# Fitting a nanobody to a helix and loop of a DUF559 protein

A protein surface that mixes hydrophobic and charged side chains poses two problems at once. A binder must cover the nonpolar groups closely, yet compensate any polar group that it cuts off from water. The target here, a bacterial DUF559 domain-containing protein, presented such a surface along a helix and the loop leading into it.

Target sequence: MAALYSFAFVEENMQQYNKNLKSNARRLRRDMTLQECRLWYDFLKKLPIPVYRQRMLGNYIVDFYIASKKLVIEIDGAQHQMAENRLADAERDKVLHDRGMTIKRYSNQDINRNFIAVCEDLLKTLGVTVDQMKK

Starting nanobody (VHH): QVQLQESGGGLVQAGGSLRLSCAASGSISSLNMWTWYRQAPGKQREWVATMLNGDVLDYASSVEGRFTLSRDNAKNTVYLQMNSLKPEDTAVYYCNLKTDSGNYWGQGTQVTVSS

All structures and outcomes described here were computed with a structural model, and are plausible but untested. Residues are numbered sequentially along each chain, without an antibody numbering scheme.

At the start, the nanobody's first two binding loops, CDR1 and CDR2, laid Leu31, Met33, Leu52 and Leu57 against the target helix bearing Leu34, Cys37, Arg38 and Tyr41. Framework residue Trp47 met Arg30 in the target's loop, and Asp100 of CDR3 reached target Asn112.

## The CDR3 edge and the helix face

The first variant carried D100H, replacing the aspartate that rested against target Asn112. Its predicted grip on the target was looser than that of the starting design, which remained the baseline, meaning the best design so far. The model could not place the variant reliably, so no contacts explained the loss.

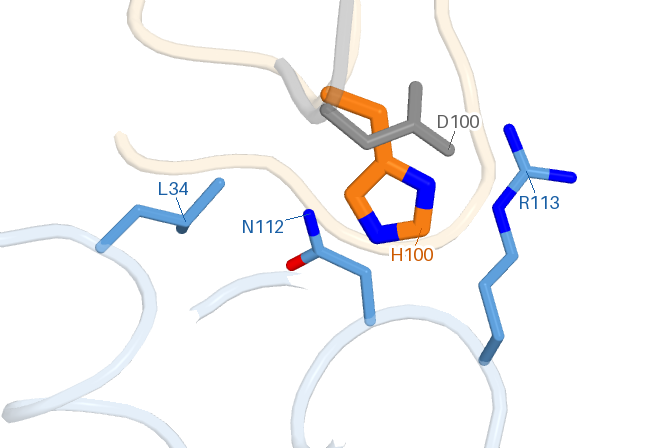
D100H is shown near target Leu34, Asn112 and Arg113, with the old side chain gray, the new one orange and target residues blue. The close-ups each come from a single predicted structure, whose polar contacts are dashed; the description keeps to bonds found in a majority of the models.

The next variant combined L31F, L57Y and D100G. Binder Leu31 had touched target Leu34, Arg38 and Asn112, Leu57 had covered Cys37 and Tyr41, and Asp100 had met Asn112. Following these mutations, the modelled complex was much less stable than the baseline. No dependable binding geometry emerged. Two new aromatic rings may have crowded the helix, or glycine may have loosened CDR3, but the effects could not be separated.

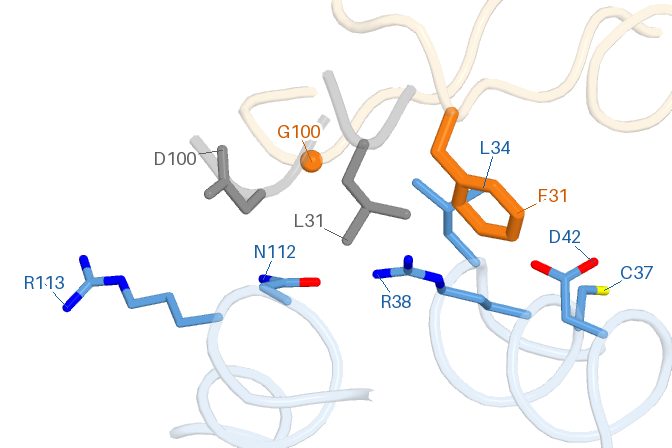
L31F and D100G are shown with target Leu34, Arg38 and Asn112.

L57I, D58E and D100R came next. Binder Leu57 had lain on target Cys37 and Tyr41 and Asp100 on Asn112, while Asp58 had no lasting partner. By the model's reckoning, this variant was a far weaker binder than the baseline. Its position was uncertain, although an added positive charge might have suited this arginine-rich site poorly.

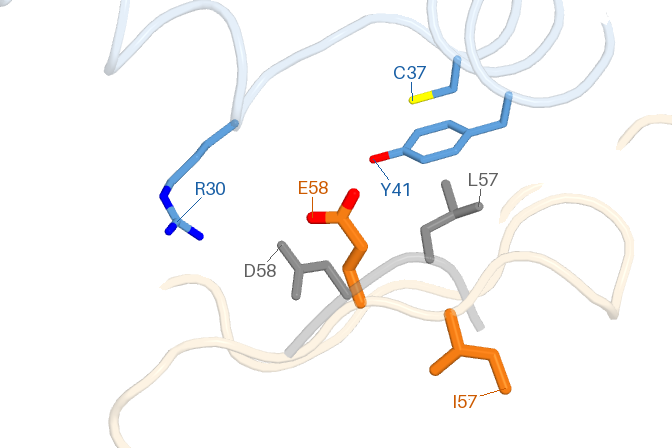
D58E and L57I are overlaid on the earlier design's pose, beside target Arg30, Cys37 and Tyr41.

Another variant joined M33W, L57Y and K98F. Binder Met33 had contacted target Leu34 and Cys37, Leu57 had contacted Cys37 and Tyr41, and Lys98 had only grazed Leu34. The computed grip was far looser than before, and the starting design was again retained. The variant found no clear placement, perhaps because three aromatic side chains needed more room than the interface offered.

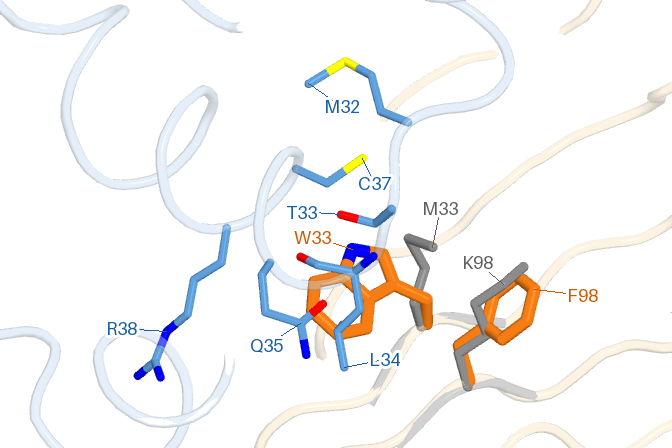
M33W and K98F are overlaid on the earlier design's pose, near target Met32, Leu34 and Cys37.

## CDR2 and CDR1 along the helix

L52Y changed a CDR2 leucine whose only partner was target Cys37. Following this mutation, the complex was predicted to be more stable, and the variant became the baseline. The nanobody shifted, with Tyr52 lying against target Leu34, Cys37, Arg38, Tyr41 and Asp42 and forming a hydrogen bond to Asp42. Residues three or four apart share a face of a helix, so the ring probably helped by spanning successive turns while its hydroxyl reached a polar partner.

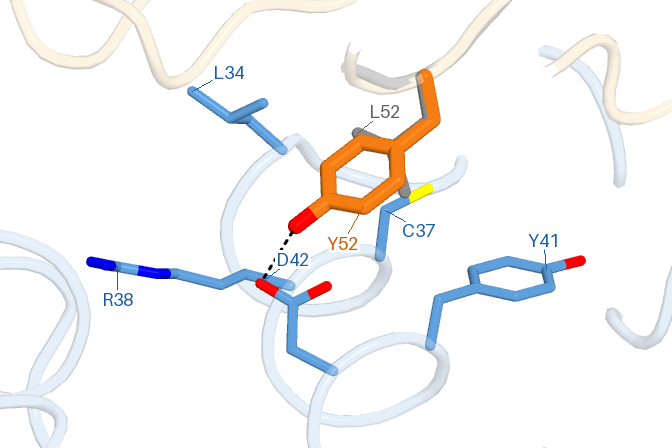
L52Y is shown with target Leu34, Cys37, Arg38, Tyr41 and Asp42, the old binder overlaid on the new pose.

Y52F, N53S and D58L were then made together. Binder Tyr52 had spanned the helix and bonded to target Asp42, Asn53 had no regular contact, and Asp58 had brushed target Arg29. The model judged this variant a much weaker binder than the baseline, and could not settle where it sat. Loss of the tyrosine hydroxyl was a plausible cause, though either accompanying mutation could have contributed.

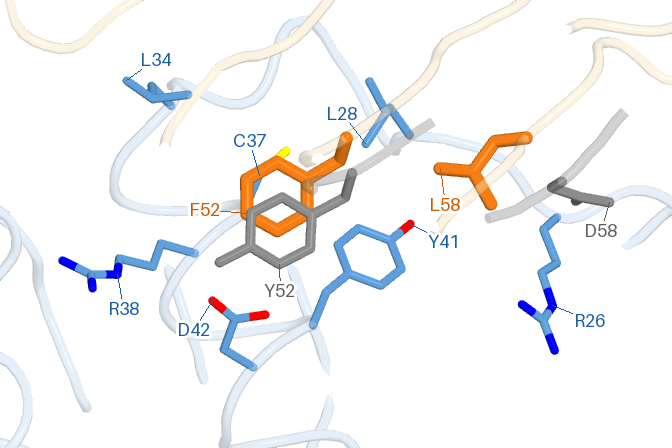
Y52F and D58L are shown with target residues including Arg26, Tyr41 and Asp42.

D55R reversed the charge of a CDR2 residue that had made no persistent contact. The variant's predicted grip was tighter than before, and the mutation was carried forward. The nanobody shifted again, and Arg55 lay against target Tyr41, close to the like charge of Lys45. Contact between the long arginine side chain and the ring may have outweighed that repulsion, or the altered pose may itself have helped.

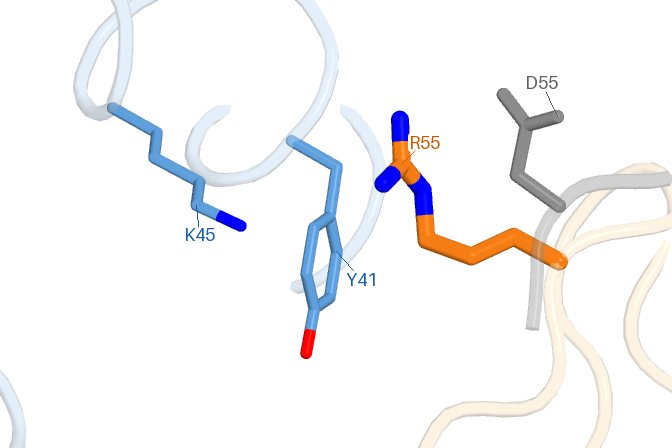
D55R is shown beside target Tyr41 and Lys45.

The next variant carried Y52F, R55S and D58L. In the baseline, Tyr52 bonded to target Asp42, Arg55 touched Tyr41, and Asp58 now formed salt bridges with target Arg26 and Arg29. Following these mutations, the computed complex was far less stable. In a shifted pose, Phe52 kept the other helix contacts but lost Asp42, Ser55 had no steady partner, and Leu58 merely grazed Tyr41. Binder Val56 also replaced Leu57 against Tyr41. The lost hydrogen bond and salt bridges probably mattered, but no single mutation could be blamed.

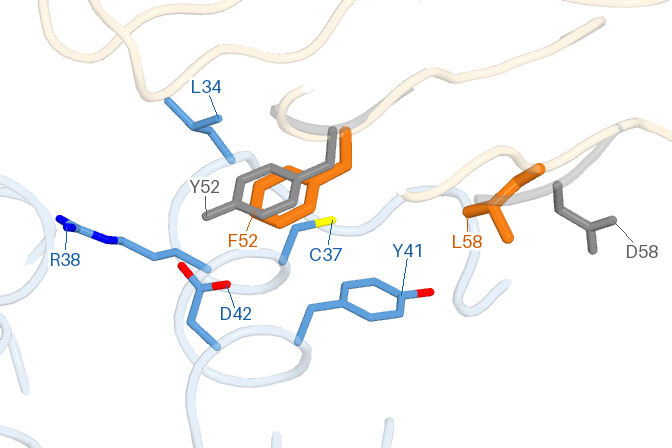
Y52F and D58L are shown with target Cys37, Tyr41 and Asp42, the old binder overlaid on the new pose.

L31I, M33W and D100S altered CDR1 and CDR3. Binder Leu31 had touched target Leu34 and Arg38, Met33 had touched Thr33, Leu34 and Cys37, and Asp100 had touched Asn112. By the model's estimate, the variant bound far more weakly than the baseline, and its geometry was unresolved. Both variants containing Trp33 had thus fared badly, suggesting, without proving, that a rigid indole fitted poorly in place of flexible methionine.

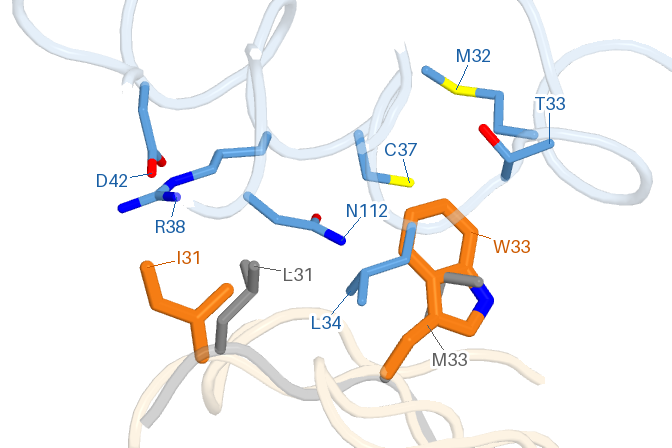
M33W and L31I are overlaid on the earlier design's pose, with target Thr33, Leu34, Cys37 and Arg38.

## Where the target's loop meets the helix

L31V, T50Q and Y59D were introduced together. Binder Leu31 had rested on target Leu34 and Arg38, Thr50 had lacked a steady partner, and Tyr59 had made a backbone hydrogen bond to target Arg26. The modelled grip was tighter than before, and all three mutations entered the baseline.

Val31 kept the leucine's partners. Gln50 lay against target Asp31 and Met32, hydrogen bonding to Asp31 and to the backbone of Met32, while Asp59 formed a salt bridge and a backbone hydrogen bond with target Arg29. Nearby, binder Met33 gained contact with Met32, and framework Tyr37 bonded to Asp31. The gain probably came from this polar network, since a loop, unlike the middle of a helix, often leaves backbone groups free for a partner.

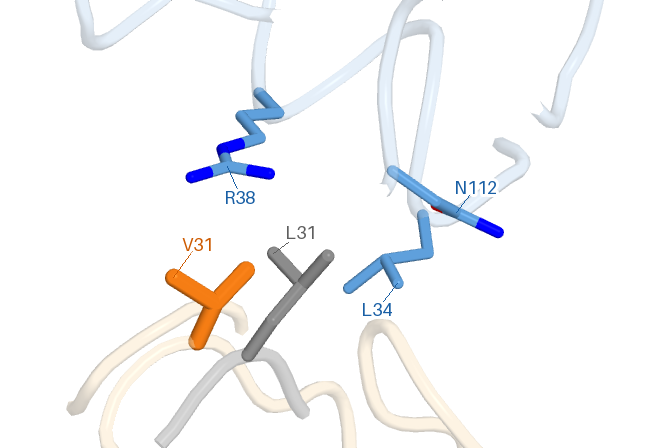
L31V is shown with target Leu34, Arg38 and Asn112.

Y52N, D59Q and D100N placed amides at three binder positions. Tyr52 had spanned the target helix, Asp59 had paired with Arg29, and Asp100 had met Asn112. Following these mutations, the complex was predicted to be much less stable. No trustworthy pose resulted, but asparagine could hardly have covered the same surface as tyrosine, and neutral glutamine could not have kept a salt bridge.

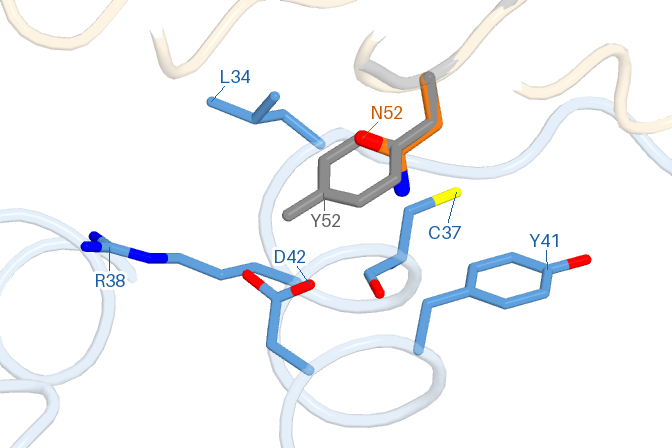
Y52N is overlaid on the earlier design's pose, with target Leu34, Cys37, Arg38, Tyr41 and Asp42.

Q50T alone restored the original threonine in place of the glutamine bonded to target Asp31 and Met32. By the model's reckoning, this variant was a far weaker binder than the baseline. Thr50 made no lasting contact, and the losses spread: binder Val31 left target Leu34, Met33 left Met32, and Tyr37 lost its bond to Asp31. This reversal isolated the importance of Gln50, which apparently had the length to reach the loop and steady the neighboring contacts.

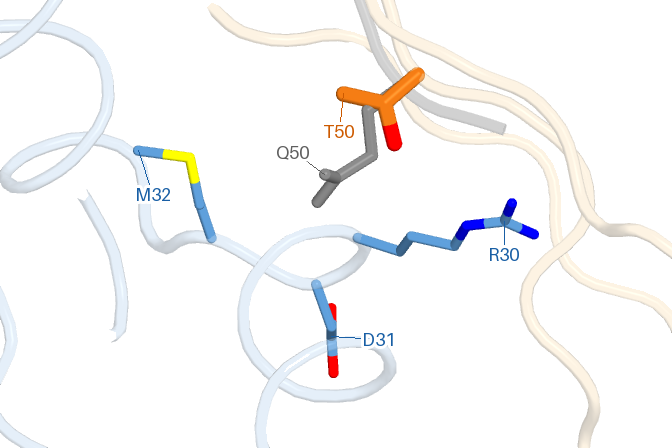
Q50T is shown beside target Arg30, Asp31 and Met32.

## Contacts with target Asn112, Tyr41 and Leu34

D100V put a nonpolar side chain where binder Asp100 had touched target Asn112. The predicted grip was about as tight as before, and the baseline kept aspartate. Val100 preserved the contact and added a backbone hydrogen bond to Asn112. A negative charge therefore seemed unnecessary here, at least in this design, and the earlier loss with histidine remained unexplained.

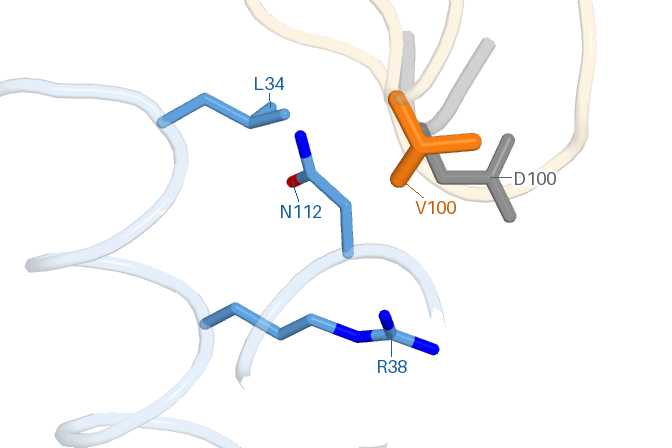
D100V is shown with target Leu34, Arg38 and Asn112.

L57T shortened a CDR2 side chain that lay against target Tyr41. Following this mutation, the modelled complex was far less stable. Thr57 still touched Tyr41, but binder Met33 and Gln50 no longer packed against target Met32, and Asp59 lost its backbone bond to Arg29. The larger, nonpolar leucine may have held the nanobody at an angle that let these other contacts form.

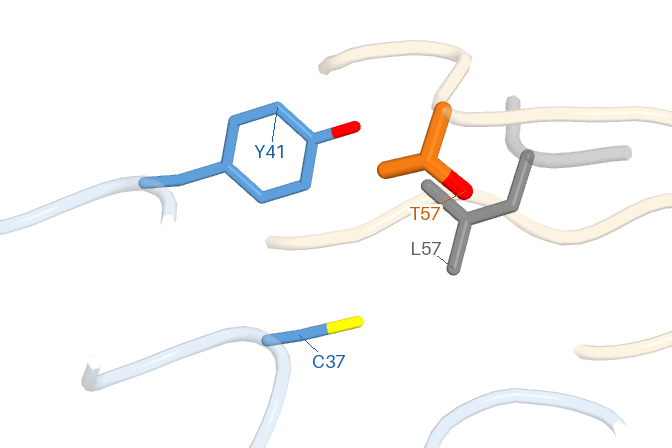
L57T is shown beside target Cys37 and Tyr41.

R55Y replaced the binder arginine lying on target Tyr41 near Lys45. The model rated this variant a much weaker binder than the baseline. Tyr55 kept the Tyr41 contact and removed the like-charge pairing, yet binder Trp47 lost target Arg29, and Gln50 lost both its bond to Asp31 and its packing against Met32. As at position 57, a change on the helix seemed to disturb the fit at the loop.

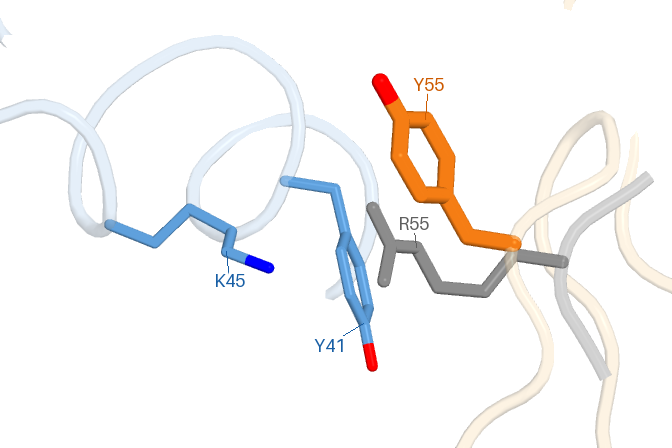
R55Y is shown beside target Tyr41 and Lys45.

V31I added one carbon to the CDR1 side chain touching target Leu34 and Arg38. The computed grip was not appreciably tighter or looser, so valine stayed. Ile31 met the same residues, suggesting that this position tolerated a small change in aliphatic size.

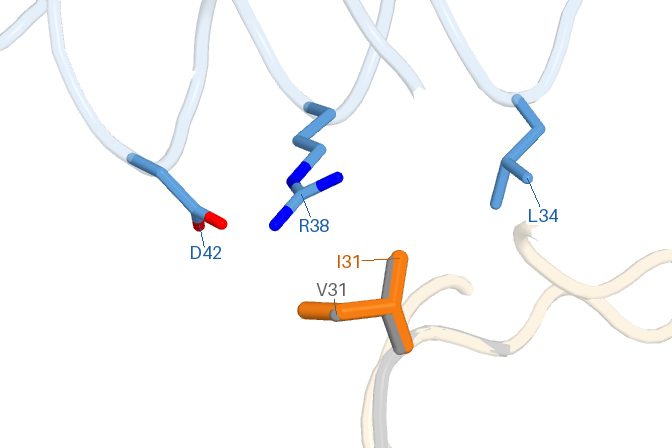
V31I is shown with target Leu34, Arg38 and Asp42.

## The interface as a whole

The best design carried L31V, T50Q, L52Y, D55R and Y59D. It was predicted to bind far better than the starting nanobody, and its interface was modelled with confidence.

Final sequence: QVQLQESGGGLVQAGGSLRLSCAASGSISSVNMWTWYRQAPGKQREWVAQMYNGRVLDDASSVEGRFTLSRDNAKNTVYLQMNSLKPEDTAVYYCNLKTDSGNYWGQGTQVTVSS

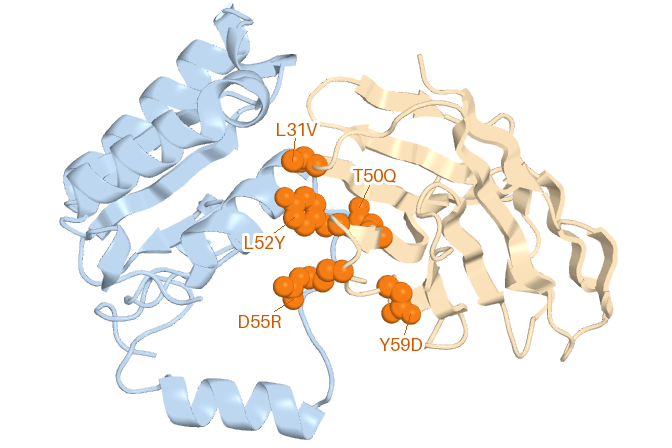
The final complex is shown with the target pale blue, the binder pale orange and the side chains that differ from the start as orange spheres.

The predictions favored a binder that held the target's helix and loop together. On the helix, they favored tyrosine at binder position 52, with its ring across the surface and a hydrogen bond to target Asp42, along with Arg55 and Leu57 against target Tyr41. On the loop, they favored the long, hydrogen-bonding Gln50 at target Asp31 and Met32, supported by framework Tyr37 and Trp47. Binder Met33 bridged the two regions and Asp59 complemented target Arg29, although neither position was tested alone. Binder position 31 accepted valine or isoleucine, and position 100 aspartate or valine.

The predictions disfavored threonine at binder positions 50 and 57, tyrosine at 55 and histidine at 100. Combinations that removed Tyr52, or put aromatic rings at 31, 33 or 57, also fared poorly. Keeping a residue's own contact was not always enough, because a mutation beside the helix could still undo the hydrogen bonds at the loop.